# Fitting a minibinder around a glutaredoxin's active site

A proline sits between two cysteines in the CPYC motif of this glutaredoxin from the Terrabacteria group, with a tyrosine right beside it. Its ring is part of the surface covered by our 88-residue minibinder.

The target sequence: MFDLYVIPGCPYCKVVTDYMDEAGIEYRELNIHTDPEAKQHLVDIGGKAQCPCLFIDGEPMYESRDILDYLQSLID

The starting binder: QNADEMIIREFVELINEVVNYFKNGEEYPVYFYDDKFGDISDSLAYLLYLLESLEEAVKESDYEKFSEELKERIKEAIKLAKEILRSN

All structures and binding outcomes here are computer predictions, with nothing measured at the bench.

The motif's P11 and Y12 begin a target helix, just after a loop running from I7 to C10. The binder's first helix lies across them and reaches the target's R65 and L68, while a binder loop and second helix approach near G9 and P11. Each mutant is compared with the baseline, the best design up to that point, and every swap is in the binder.

## The second helix and the N-terminus

From what the model says, Y46K likely has little effect on binding. The binder's Y46 hydrogen-bonds to the backbone of the target's G9, whereas lysine finds no lasting partner. The binder's loop adjusts: F32 leaves G9, but Y31 meets the target's P8, and Y33 touches the target's I7 and forms a backbone hydrogen bond with G9. These gains may offset the losses. The baseline stays as it is.

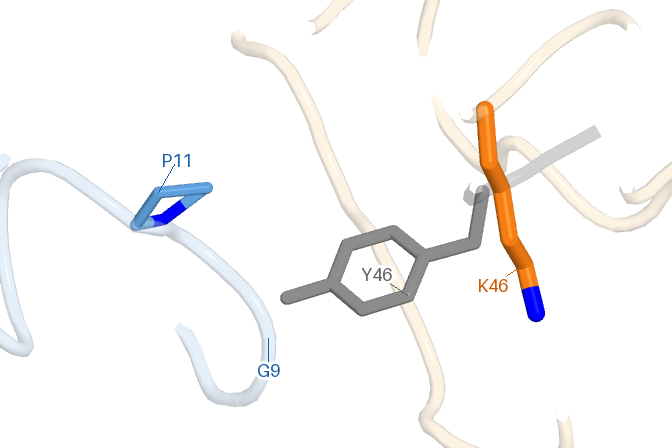
Y46K beside the target's G9 and P11, with the old side chain gray, the new one orange and target residues blue. Dashes in these pictures mark polar contacts in a single prediction; the text goes by what most predictions agree on, which may be fewer bonds.

Relative to the baseline, N2R/Y46V seems to disfavor complex formation. Arginine lies against the target's Q72, which asparagine only grazed, and forms a salt bridge with D76. Valine loses the bond to G9, and the binder's Y33 again moves in. The new salt bridge does not put the pair ahead, though neither swap can be blamed separately.

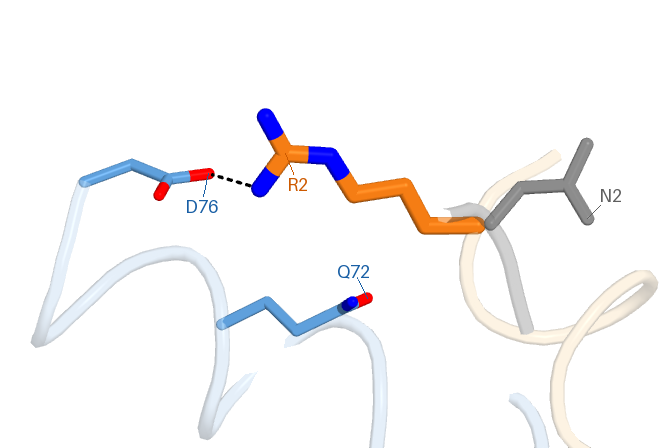
N2R with the target's Q72 and D76.

With L50F, binding is predicted to weaken. Phenylalanine presses on the target's P11, which leucine hardly reached, but the binder loses both Y46's hydrogen bond and Y31's contact with the target's H33. The larger ring may make room for itself at its neighbors' expense.

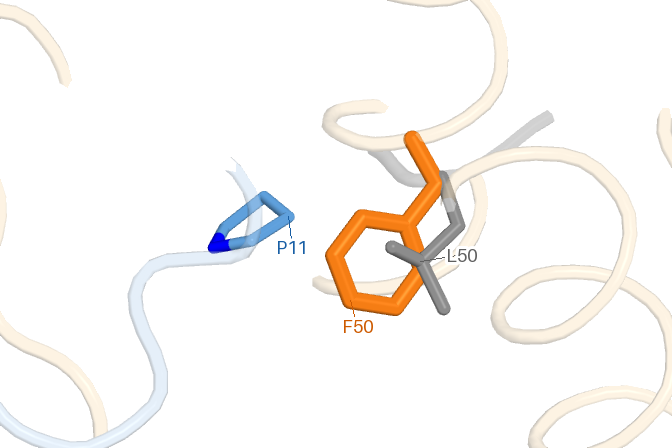
L50F next to the target's P11.

## The first helix

The model suggests that A3E/F11A sharply diminishes binding. In the baseline, the binder's A3 tucks against the target's R65 and L68, and its F11 covers P11 and Y12. The mutant has no reliably predicted arrangement, so its contacts are unknown. Either a charge in a snug spot or the loss of a large ring could be responsible.

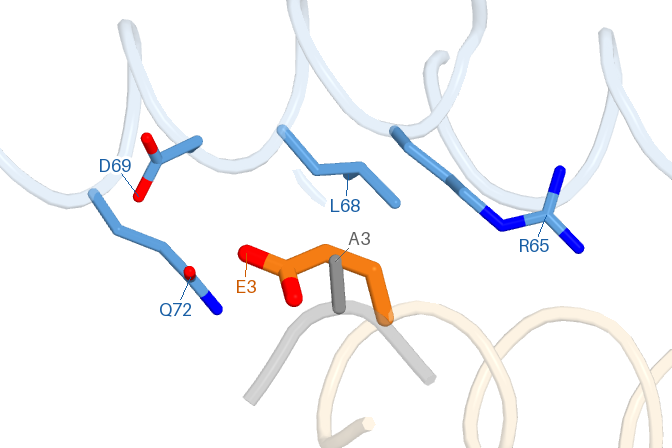
A3E near the target's R65, L68, D69 and Q72.

F11K on its own appears to disfavor the complex strongly, and again the model cannot place the binder with confidence. This isolates position 11. The target's proline and tyrosine rings offer a largely nonpolar surface that plausibly suits a flat phenylalanine much better than a flexible, charged lysine.

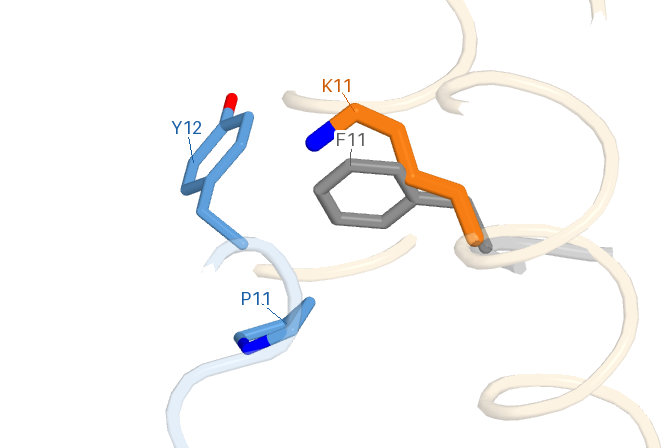
F11K laid onto the earlier design's pose, with the target's P11 and Y12.

If M6L/Y49F is introduced, binding is expected to stay about the same. Leucine rests on the target's Y19 and L68 as methionine did, and phenylalanine keeps tyrosine's contact with P11. Both positions seem to tolerate a similar nonpolar surface, but the baseline is retained.

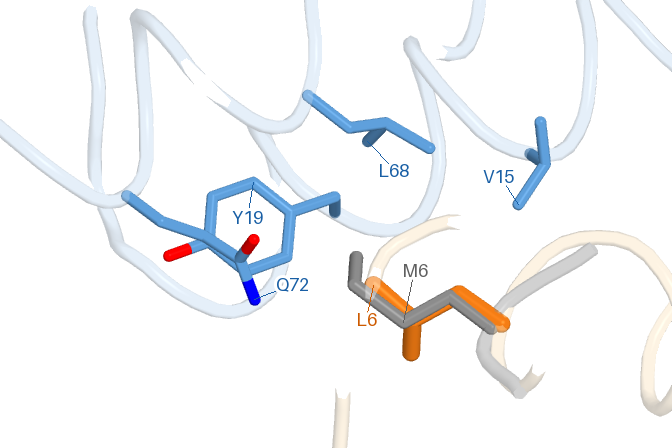
M6L among the target's V15, Y19, L68 and Q72.

## The binder's loop and the rim around Y12

According to the model, Y31H/I40A likely enhances binding. Histidine gives up tyrosine's contact with the target's H33 and just brushes P8, while position 40 has no persistent target contact before or after. Farther off, the binder's D4 now packs against R65, its salt-bridge partner. The contacts do not clearly explain the gain or show which swap provides it. Both are carried into the new baseline.

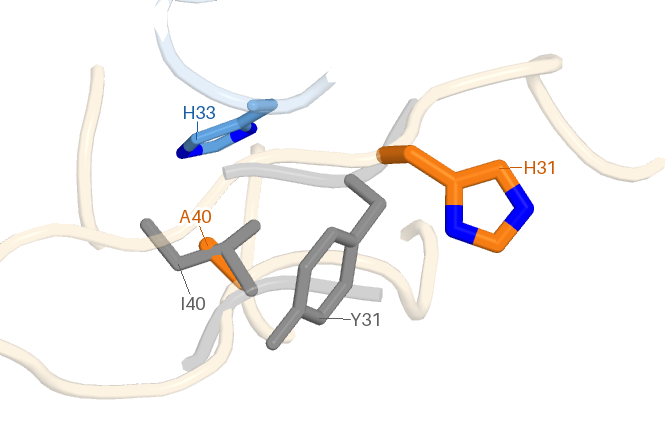
Y31H/I40A, shown with the target's H33.

Against this baseline, F32Y seems to disfavor complex formation. The binder's F32 nestles against the target's I7, G9 and C10, but tyrosine keeps only G9, and D4's added packing on R65 disappears. The extra hydroxyl may keep the ring from seating properly along the target's loop.

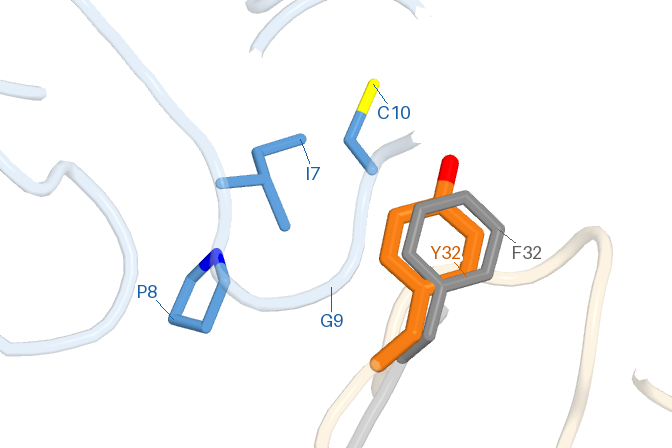
F32Y against the target's I7, P8, G9 and C10.

With S53E, binding is predicted to improve. Serine scarcely reaches the target's Y12, while the longer glutamate hydrogen-bonds to it. A carboxylate is a good acceptor for a tyrosine hydroxyl, and no other contact is lost, so this bond is the probable source of the gain. S53E joins Y31H/I40A in the baseline.

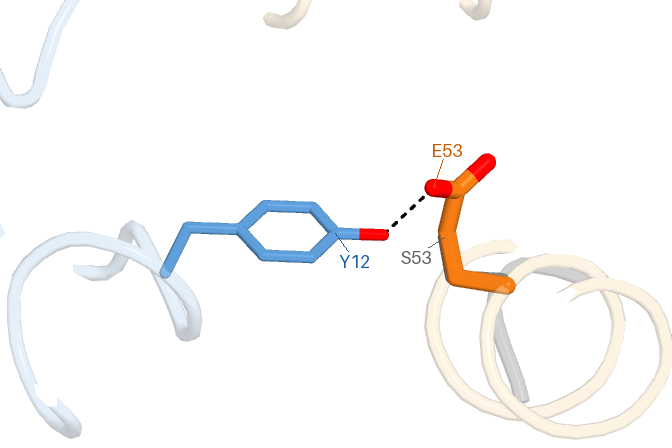
S53E with the target's Y12.

The model indicates that D39Y likely diminishes binding. Aspartate has no regular contact with the target, and tyrosine only skims the target's H33. The interface offers no clear explanation, although the aspartate might help shape the binder's own loop.

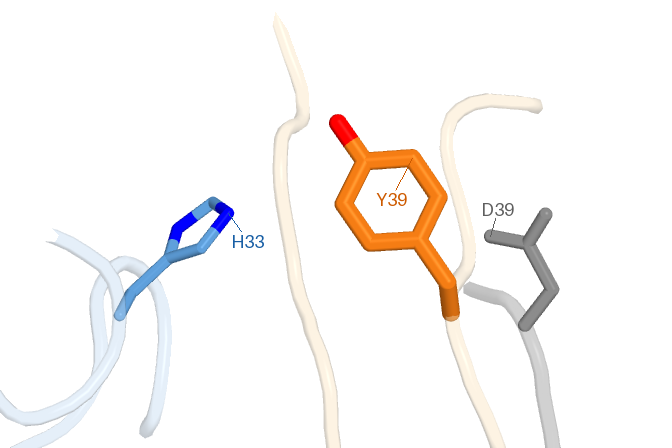
D39Y near the target's H33.

## The groups around the CPYC motif

Compared with the baseline, F11Q/D35L seems to disfavor the complex heavily. Glutamine hydrogen-bonds to the target's Y12 but no longer covers P11 and Y12 as phenylalanine did. Position 35 only grazes the target's A49 either way. The binder's I7 also loses V15, and its F32 loses the target's I7 and C10. D35L may contribute, but the result fits the earlier signs that position 11 needs a broad nonpolar side chain.

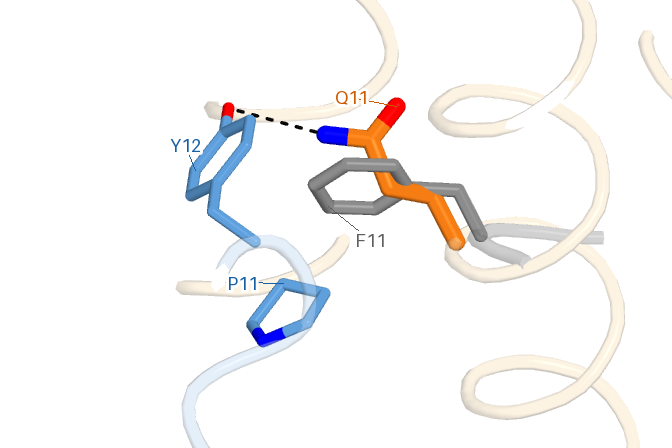
F11Q over the target's P11 and Y12.

If F32Y is introduced now that E53 is present, binding is expected to weaken greatly. As before, tyrosine holds on to the target's G9 and lets go of I7 and C10. The direction is the same on both baselines, though the contacts do not say why the penalty is larger here.

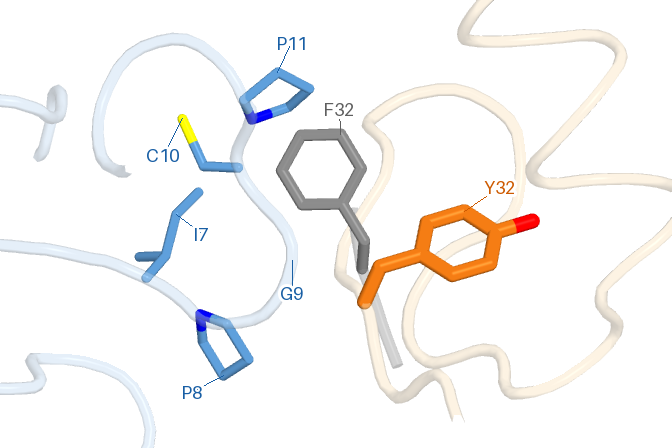
F32Y beside the target's I7, P8, G9, C10 and P11.

From what the model says, E10H likely reduces binding. In the baseline, the binder's E10 lies on the target's K14 and V15 and forms a salt bridge with K14, despite sitting near the negative D18. Histidine keeps the packing, adds P11 and removes the like-charge pairing, but it loses the bridge. The binder's I7 also trades V15 for S64. The attraction to K14 appears to be worth more than relief from D18.

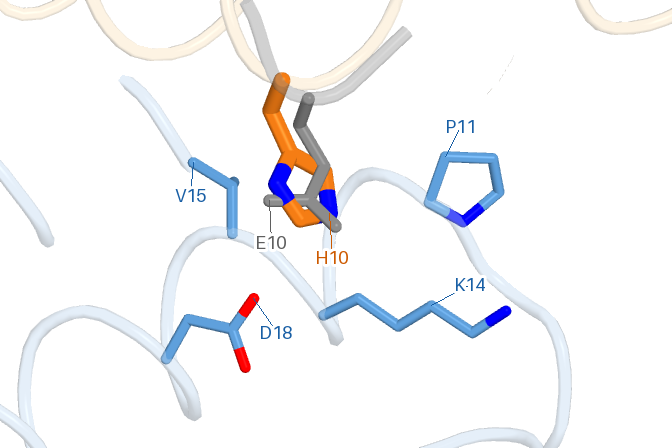
E10H with the target's P11, K14, V15 and D18.

Relative to the baseline, Y46F seems to disfavor complex formation. Without its hydroxyl, the ring cannot bond to the target's G9 and rests on P11 instead, while the binder's M6 picks up Q72. The lost bond is a tempting explanation, yet Y46K lost it on the starting design at no apparent cost. Compensation from the binder's Y33, absent here, may be the difference.

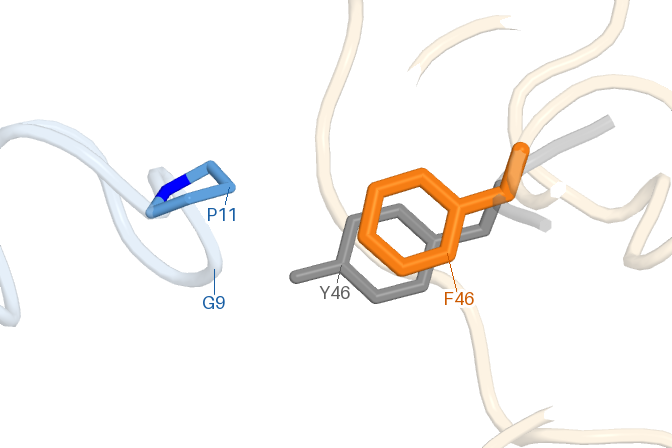
Y46F near the target's G9 and P11.

With F32V, binding is predicted to weaken. Valine makes only glancing contact with the target's P8, G9 and H33, where phenylalanine sat firmly on I7, G9 and C10. The binder's M6 gains Q72, evidently too little to make up for it. With both valine and tyrosine faring poorly, this spot seems selective for phenylalanine's size and shape.

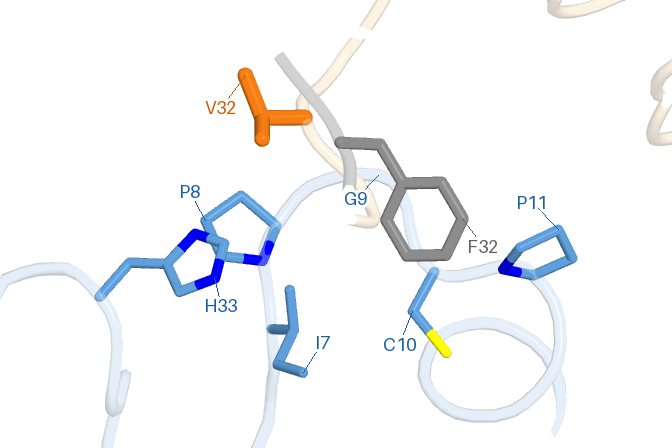
F32V with the target's I7, P8, G9, C10, P11 and H33.

## The flanks of the target's P11

The model suggests that Y49W likely diminishes binding. Tryptophan extends tyrosine's contact with the target's P11 to include Y12, and the binder's M6 and E10 gain Q72 and P11, respectively. However, the binder's I7 comes away from V15. The bulkier ring may nudge the first helix out of its preferred position, so that touching more of the target gives a poorer fit.

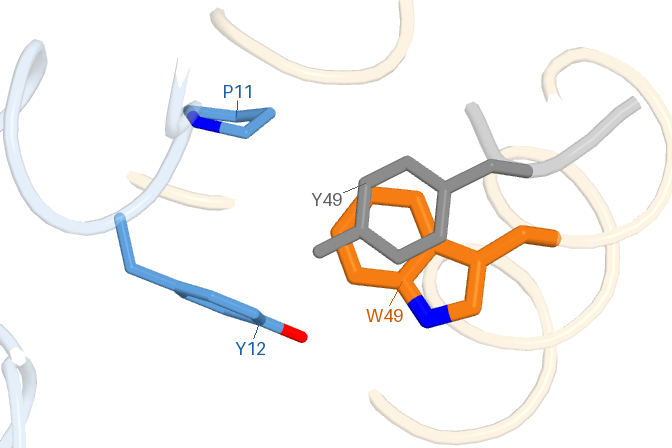
Y49W against the target's P11 and Y12.

Set against the baseline, L14M/K23R seems to disfavor the complex. Methionine meets the target's P11 as leucine did, and position 23 stays clear of the target with either side chain. The binder's I7 again loses V15, which may matter, but the two swaps cannot be separated. Neither is kept.

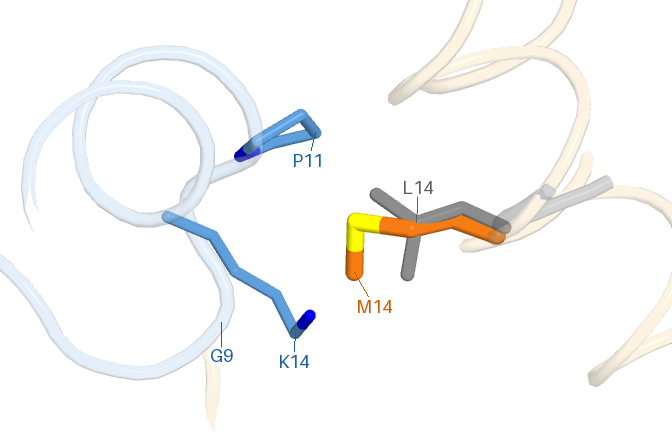
L14M near the target's G9, P11 and K14.

## The whole interface

The best design carries Y31H/I40A/S53E and is predicted to bind far better than the starting binder, with a confidently modelled interface.

Its sequence: QNADEMIIREFVELINEVVNYFKNGEEYPVHFYDDKFGDASDSLAYLLYLLEELEEAVKESDYEKFSEELKERIKEAIKLAKEILRSN

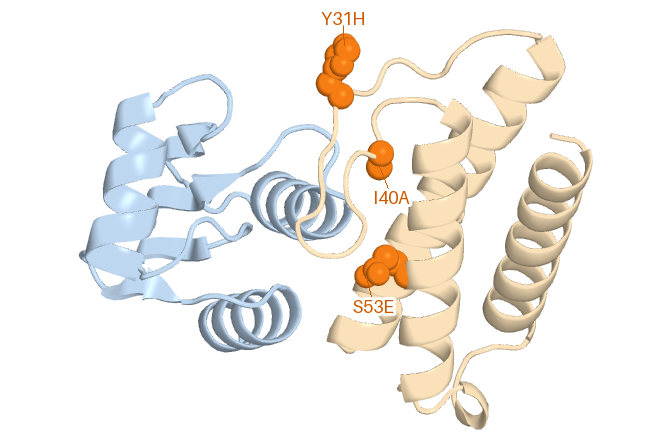
The whole final complex, with the target pale blue, the binder pale orange and side chains that differ from the start as orange spheres.

The predictions favor a close nonpolar fit around the target's CPYC motif. The binder's F11 covers P11 and Y12, and its F32 fits against the target's I7, G9 and C10, with phenylalanine preferred over every alternative tried at both positions. The binder's L14 and Y49 flank P11. Along the first helix, A3, M6 and I7 supply nonpolar contact with the patch formed by the target's V15, Y19 and L68. Leucine at 6 and phenylalanine at 49 appear acceptable together.

Around this core, the model favors polar groups that reach a specific partner. Glutamate at binder position 53 bonds to the target's Y12, and glutamate at 10 pairs with K14. Tyrosine at 46 bonds to the G9 backbone, although lysine there was tolerated in the starting design. The binder's D4 pairs with R65 but was never varied, and histidine at 31 and alanine at 40 are supported only as a pair.

The predictions argue against a small or polar side chain at binder position 11, an added hydroxyl or a shorter side chain at 32, and bulkier rings at 49 or 50. New contacts are worth little to this target when they displace ones that already fit.